Refining a nanobody against NADPH-dependent 7-cyano-7-deazaguanine reductase

An aspartate in a target loop marks this site, held in a salt bridge by a lysine of the starting nanobody. It belongs to a bacterial NADPH-dependent 7-cyano-7-deazaguanine reductase. All structures and effects on binding described here come from a prediction model's assessment of the interface, and none is measured.

Target sequence: MSDTASFRDTLEVFENPAPTRNFTIEHHCPEFTSVCPKTGQPDYGTIVFTYVPDRVCVELKSLKMYLQKFRNEGIFYEQVTNRILDDFVAVVQPRKVTVESKWTPRGGLNSNIIVTYPDEA

Starting nanobody, the first lead: QVQLVESGGGLVQAGGSLRLSCGASGTSLSSFSVGWYRQASGKQRELVASIDSKGTTDYADSVKGRFTISRDNAKNTVYLQMNSLKPEDTAVYYCKATDLRGYRGYFYWGQGTQVTVSS

Predicted starting complex, target first:
Amino acid sequence: MSDTASFRDTLEVFENPAPTRNFTIEHHCPEFTSVCPKTGQPDYGTIVFTYVPDRVCVELKSLKMYLQKFRNEGIFYEQVTNRILDDFVAVVQPRKVTVESKWTPRGGLNSNIIVTYPDEA
Amino acid sequence: QVQLVESGGGLVQAGGSLRLSCGASGTSLSSFSVGWYRQASGKQRELVASIDSKGTTDYADSVKGRFTISRDNAKNTVYLQMNSLKPEDTAVYYCKATDLRGYRGYFYWGQGTQVTVSS
């Protein structure tokens, strides 16, 4: 696995126009791809962000560019989904967010990974 | 290096007033958006008032007409004037400063000041 620590630097933000309202933003990102670390073959999926912004909202062009950085990354579904959550939280600092990754079927199985901030005990 | 320090909290009777201050060191607040948040015991932290670098203010419905946010750039301080206080205003009050220059978010929180409103 390569060093992906700088990937979050791709994310840009803009000011939340209604910071005293709790509203939900949902972004569906259907063109996600990464590499299976065991087989070296591409994995395809959809990343869904559902969040309530605090002071800033994520800028969509930068979100697209951020997700594209993973296209050649050898990373398990669980790893990349948690990494995307961590990067989003660090840059956007939302009141809450759920990141869901929905992966194309393999071997008769399909996988959805759901991670949420704040983490529920 | 950057620090935000809240002050002005305390115990007050219902109907009374308090003024909270959020002073900054290590940076100038003049280019920041600043918000006052509160967190009552067992509740989520909520934004109650904000002021941007241009002086534009916004308020939660629960405090409109009672709370006023203002800034004094010469003193590097943001204030929350709280009038007509009610027991439900009891909370720890925090300031958060947000710098959006260059499309990057930089965020700073104070450590909070307790406000207790007795009936």
């Amino acid at each position: 696995m390569s060093d992906t620590a700088s990937f979050r630097d791709t994310l840009e933000v803009f000011e939340n126009p209604a910071p005293t309202r709790n509203f939900t933003i949902e972004h569906h990102c259907p063109e996600f791809t990464s590499v299976c670390p065991k087989t070296g073959q591409p994995d395809y999926g959809t990343i869904v962000f559902t969040y309530v912004p605090d002071r800033v909202c994520v800028e969509l062009k930068s979100l697209k560019m951020y997700l594209q950085k993973f296209r050649n990354e050898g990373i398990f579904y669980e790893q990349v989904t948690n990494r995307i959550l961590d990067d989003f939280v660090a840059v956007v600092q939302p009141r809450k967010v759920t990141v869901e990754s929905k992966w194309t079927p393999r071997g008769g199985l399909n996988s959805n990974i759901i991670v949420t901030y704040p983490d529920e005990a | 290096q950057v620090q935000l320090v809240e002050s002005g909290g305390g115990l007050v009777q219902a109907g009374g007033s308090l003024r909270l201050s959020c002073g900054a060191s290590g940076t100038s607040l003049s280019s920041f958006s600043v918000g006052w948040y509160r967190q009552a015991s067992g509740k989520q932290r909520e934004l109650v008032a904000s002021i941007d670098s241009k002086g534009t203010t916004d308020y939660a419905d629960s405090v409109k007409g009672r709370f006023t946010i203002s800034r004094d750039n010469a003193k590097n301080t943001v204030y929350l004037q709280m009038n007509s206080l009610k027991p439900e205003d009891t909370a720890v009050y925090y300031c958060k400063a947000t710098d959006l220059r260059g499309y990057r978010g930089y965020f700073y929180w104070g450590q909070g000041t307790q406000v207790t409103v007795s009936s």

Numbering is sequential along each chain, with no antibody scheme applied. The aspartate is target D54, met by nanobody K96 and Y37. The nanobody's CDR3 lies along target residues E12 to E15 and reaches R55, V56 and Q93, while CDR2 and the framework meet target P19 and T20. Every replacement is made in the nanobody.

1. The first variant combines D58N and Y59S in CDR2. D58 hydrogen-bonds to target T20 and rests against it, while Y59 only grazes it. The variant comes out behind in the prediction, and the starting design stays. No reliable pose emerges, so the setback cannot be assigned to either the lost charge or the lost ring.

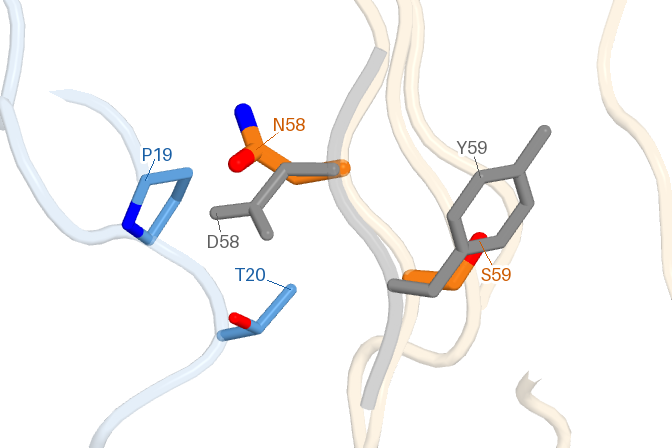
D58N and Y59S near target P19 and T20, with old side chains gray, new ones orange and target residues blue. The close-ups each come from a single predicted structure, whose polar contacts are dashed; some don't hold up in repeat predictions, and the text doesn't count them.

2. F107V shrinks a CDR3 side chain that lies against target V56 and Q93. Predicted affinity falls sharply, and the variant is dropped. The model cannot place it with confidence. Valine is hydrophobic too, but probably too short to cover the surface that the ring does.

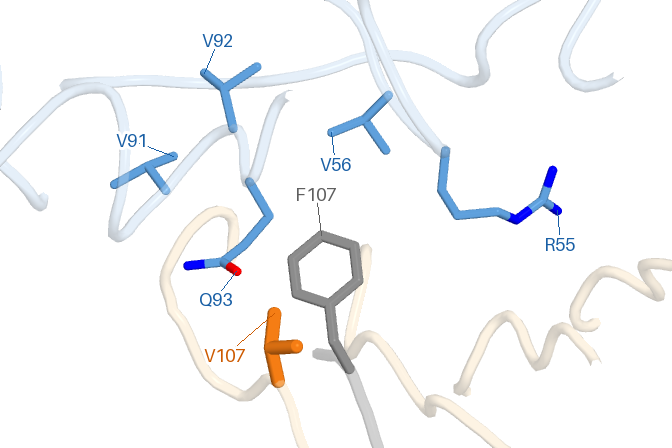
F107V with target R55, V56, V91, V92 and Q93.

3. G105Y and F107Q come together in CDR3, where G105 brushes target V13 and F107 covers target V56 and Q93. The pair ranks far lower and is discarded. There is no dependable pose to inspect. Losing the phenylalanine could be enough, given variant 2, though a bulky tyrosine may also crowd the loop.

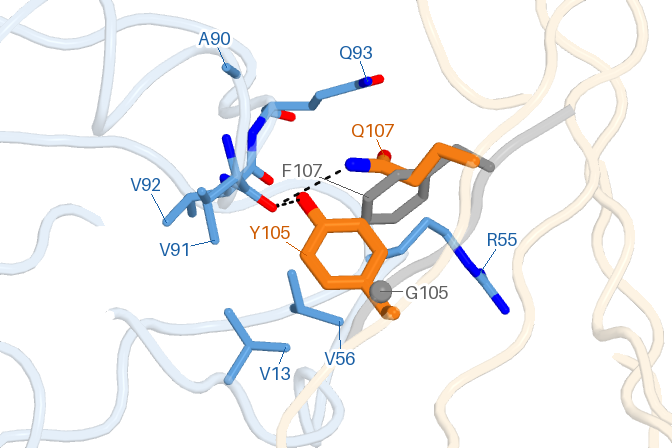
G105Y and F107Q with target V13, R55, V56 and A90 to Q93.

4. R104K exchanges one positive CDR3 residue for another. The arginine makes only glancing contact with target R8, D9, L11 and V13. This variant comes out ahead in the prediction and becomes the current lead. K104 hydrogen-bonds to the backbone of target D9 and L11, suggesting that its compact amine suits those carbonyls better than arginine's broad head. Elsewhere, nanobody S33 loses its hydrogen bond to target E15, and nanobody D52 no longer sits close to that like charge.

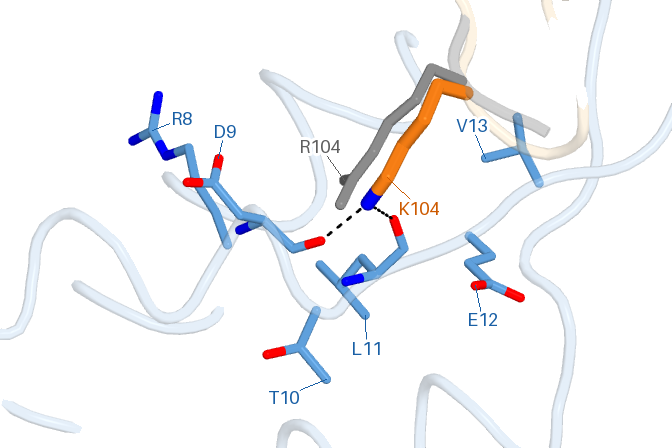
R104K with target residues R8 to V13.

5. G105A adds a methyl group to the CDR3 glycine that brushes target V13. The replacement is predicted to be advantageous and joins R104K in the current lead. A105 lightly touches target V13 and V56. Such faint contacts explain little, but alanine may fill a small gap or steady the loop by limiting its backbone freedom.

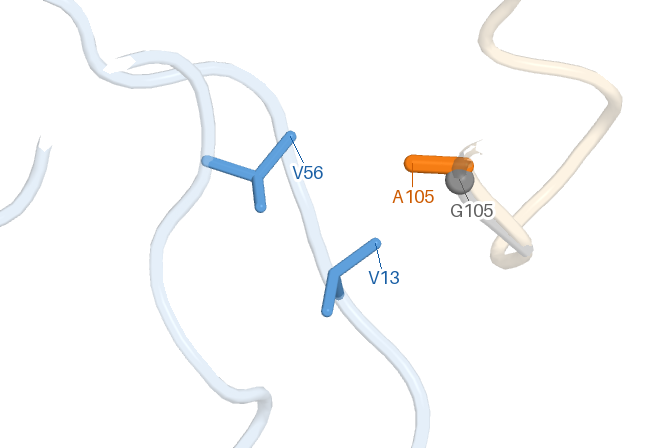
G105A with target V13 and V56.

6. D58F in CDR2 is paired with F107D in CDR3. In the current lead, D58 hydrogen-bonds to target T20 and F107 leans on target Q93. The prediction puts this variant far behind, and it is set aside with no trustworthy pose. A charge in place of the ring at 107 is a plausible cause, although the effect of D58F cannot be separated out.

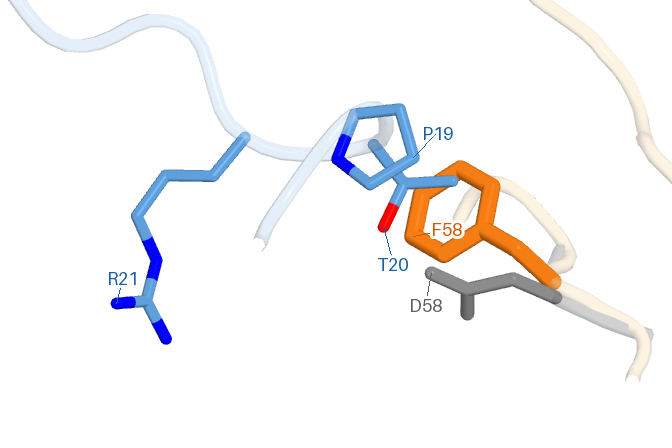
D58F, with the variant laid onto the earlier design's pose, near target P19, T20 and R21.

7. K54E reverses the charge of a CDR2 residue that has no stable contact with the target. The variant ranks lower, leaving the current lead in place. The glutamate finds no steady partner either, so direct contacts do not account for the result.

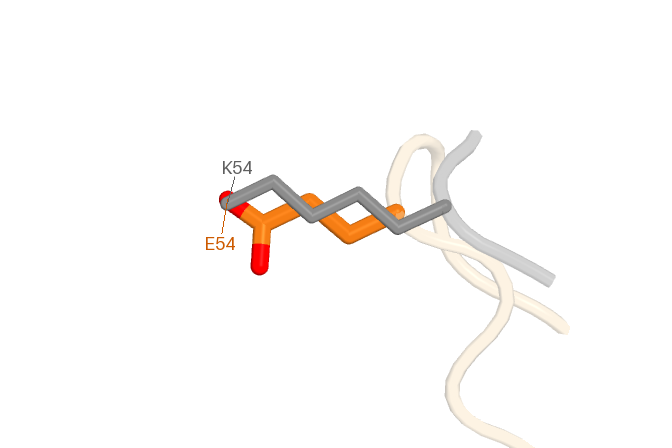
K54E, with no target residue close enough to be drawn.

8. D52T removes a negative charge from CDR2, at a position with no consistent target contact in the current lead. Predicted affinity falls, and the replacement is not kept. T52 just reaches target E15. Removing an acid near a glutamate might seem helpful, but the close approach had already disappeared in variant 4, and the contacts offer no clear reason for the decline.

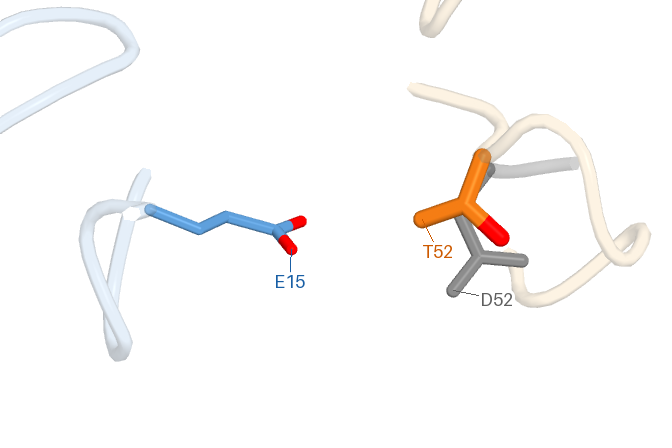
D52T with target E15.

9. Y103F removes the hydroxyl from a CDR3 tyrosine that rests on target E12 and forms a backbone-to-backbone hydrogen bond with target V13. The change is predicted to be tolerated, with no gain to displace the current lead. F103 preserves both interactions, so the hydroxyl appears dispensable.

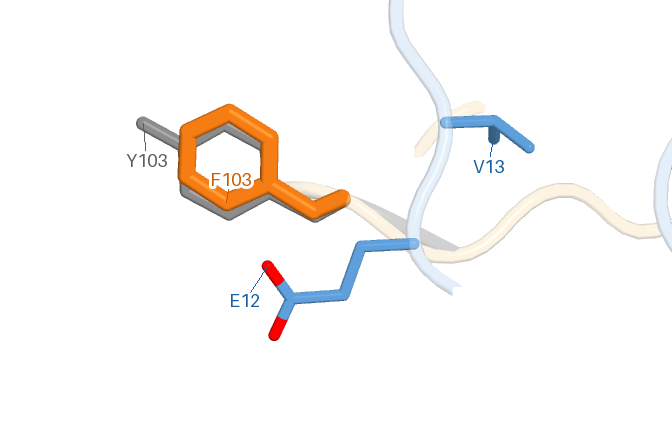
Y103F with target E12 and V13.

10. T98L and G102N both alter CDR3, where T98 now only skims target R55 and G102 skims target V13. Together they rank higher, and both enter the current lead. L98 nestles against target E15 and V56, N102 has no steady contact, and nanobody S33 regains its hydrogen bond to target E15. Leucine's longer nonpolar side chain is a plausible source of the gain, but neither replacement is tested alone, and N102 could influence the loop's shape.

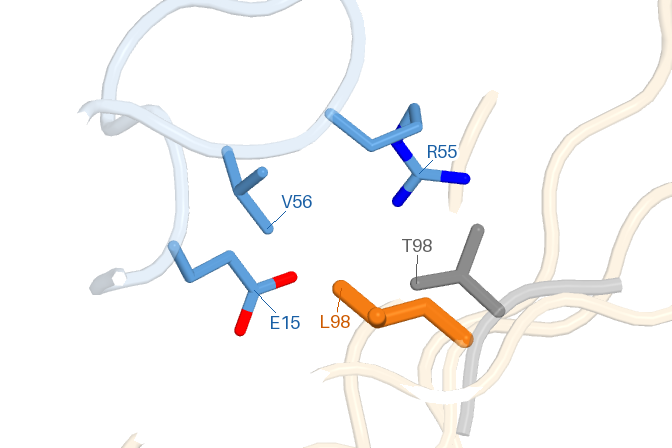
T98L with target E15, R55 and V56.

11. L100G strips away a CDR3 side chain that sits against target F14 and E15. It is predicted to be severely damaging and is rejected. G100 keeps no stable contact with the target. The likely cost is lost nonpolar packing, perhaps compounded by a more flexible loop.

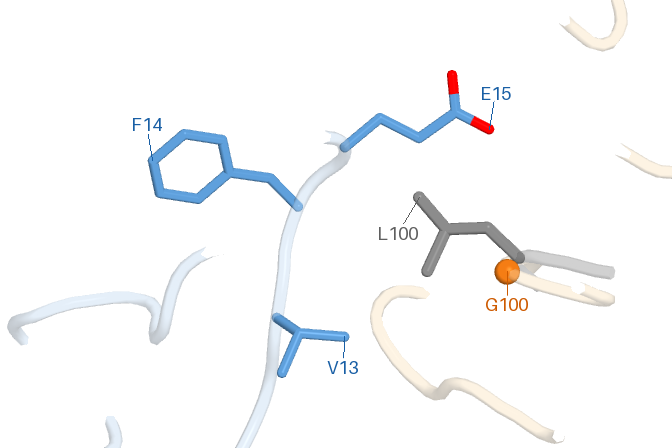
L100G with target V13, F14 and E15.

12. Y103S and F107Y are made together in CDR3. Y103 contacts target E12 and V13, while F107 now spans target R55, V56 and Q93. The variant comes out behind in the prediction and is not carried forward. S103 still touches E12 and keeps the backbone bond to V13, and nanobody D58 gains a hydrogen bond to the backbone of target T20. Y107 retains R55 and Q93 but no longer lies on V56. That lost hydrophobic contact may matter, as may the smaller side chain at 103.

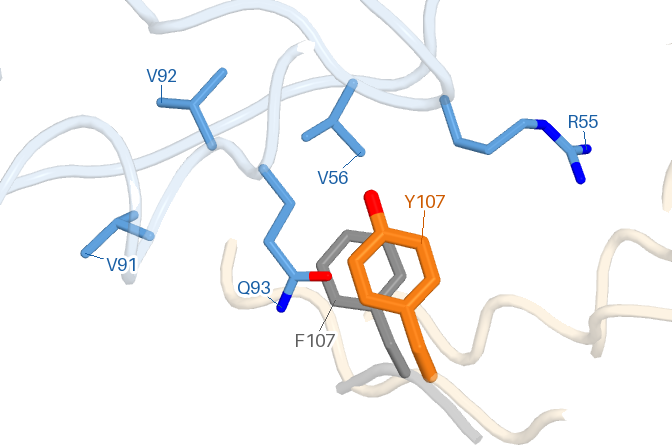
F107Y with target R55, V56, V91, V92 and Q93.

13. D52T is tried on the current lead, whose CDR2 aspartate now grazes target E15. Predicted affinity is essentially unchanged, and D52 stays. The threonine makes the same faint contact. The difference from variant 8 suggests that the effect of a peripheral replacement can depend on the surrounding design.

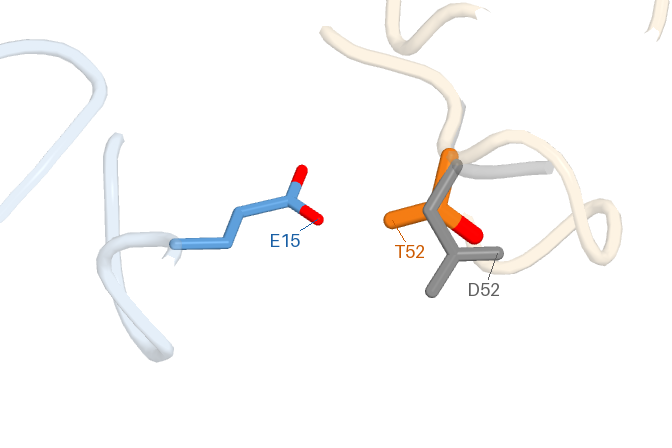
D52T with target E15.

14. D58S shortens and neutralizes the CDR2 residue that hydrogen-bonds to target T20. The variant ranks level with the current lead, which is retained. S58 still rests against T20 but loses the hydrogen bond. Neither that bond nor the charge seems essential in this design.

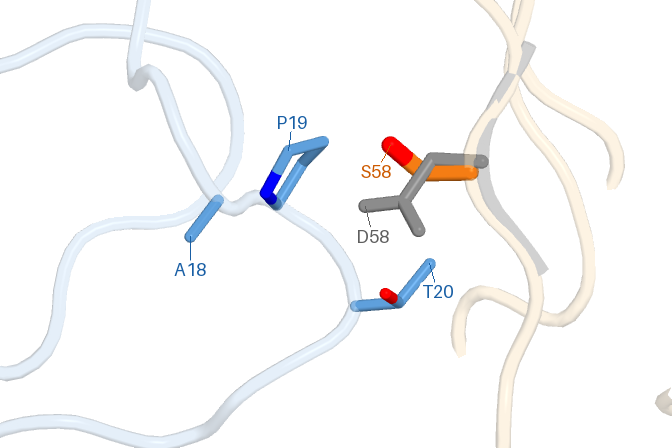
D58S with target A18, P19 and T20.

15. L98P puts proline in place of the CDR3 leucine lying on target E15 and V56. Predicted affinity falls steeply, so the leucine remains. The model finds no convincing pose. Proline has less reach, lacks a backbone NH and restricts the chain, so it probably disturbs both the packing and the base of the loop.

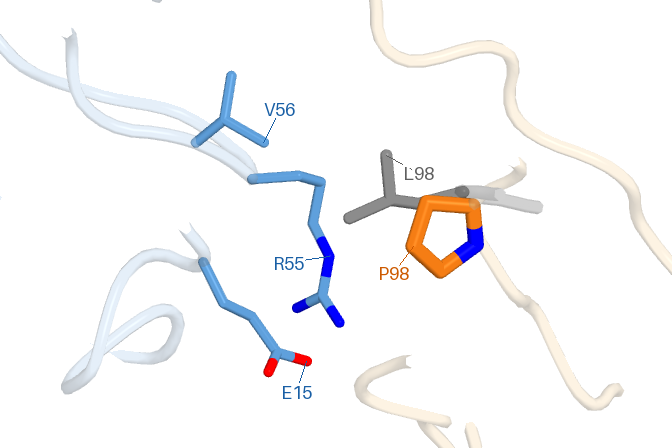
L98P with target E15, R55 and V56.

16. K54E is applied to the current lead, where the CDR2 lysine still has no steady target partner. The prediction shows no appreciable difference, and the lysine is kept. The glutamate also stays out of steady contact. Read with variant 7, this gives no reason to favor a negative charge here.

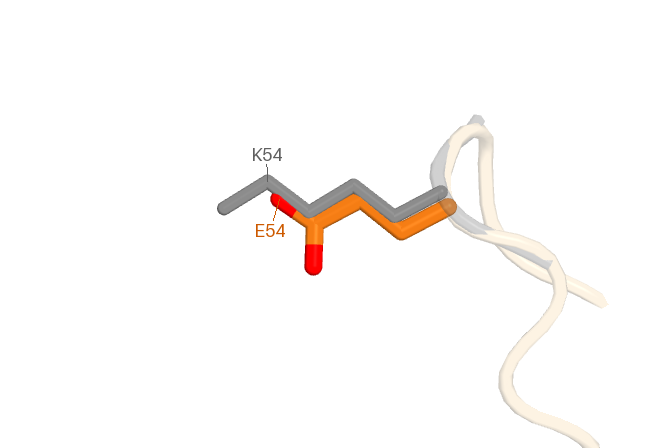
K54E, shown without target residues because none is near enough.

17. Y103F is tested on the current lead, in which the CDR3 tyrosine still meets target E12 and V13. The two designs rank about equally, and Y103 stays. As in variant 9, phenylalanine keeps the packing and the backbone hydrogen bond, neither of which appears to need the hydroxyl.

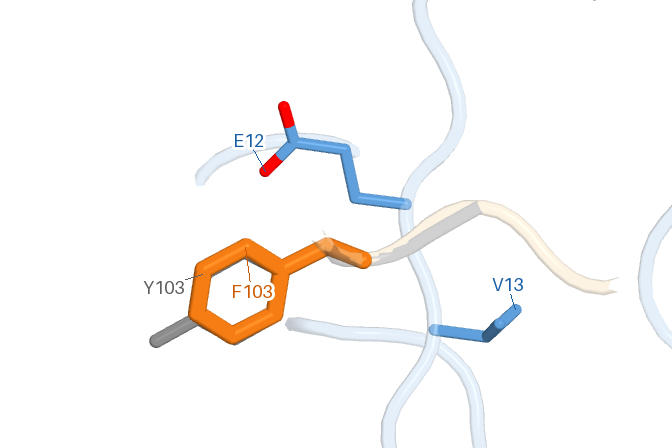
Y103F beside target E12 and V13.

The best design is the lead established by variant 10, carrying T98L, G102N, R104K and G105A, all in CDR3. It comes out far ahead of the start in the prediction, although confidence in its modelled interface is only moderate.

Final nanobody: QVQLVESGGGLVQAGGSLRLSCGASGTSLSSFSVGWYRQASGKQRELVASIDSKGTTDYADSVKGRFTISRDNAKNTVYLQMNSLKPEDTAVYYCKALDLRNYKAYFYWGQGTQVTVSS

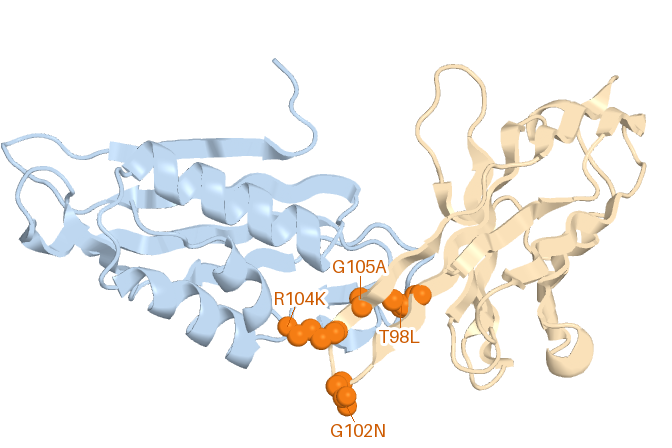
The whole final complex, with the target pale blue, the nanobody pale orange and side chains that differ from the start as orange spheres.

For this target, the predictions favor a CDR3 that lays sizeable nonpolar side chains over the site: L98 on target E15 and V56, L100 on target F14 and E15, and F107 on target R55, V56 and Q93. They prefer lysine to arginine at nanobody position 104, where it reaches the backbone of target D9 and L11, and alanine to glycine at 105. Position 103 pairs with the backbone of target V13 and accepts either tyrosine or phenylalanine.

Around this core, nanobody K96 and Y37 engage target D54, S33 bonds to target E15, and L47 covers target P19 and T20. None of these is varied, so their importance is inferred from the structures alone. In CDR2, position 58 tolerates serine, while the replacements at 52 and 54 bring no predicted gain. Above all, the predictions argue against proline at 98, glycine at 100 and giving up the phenylalanine at 107, since every variant that replaces it ranks lower.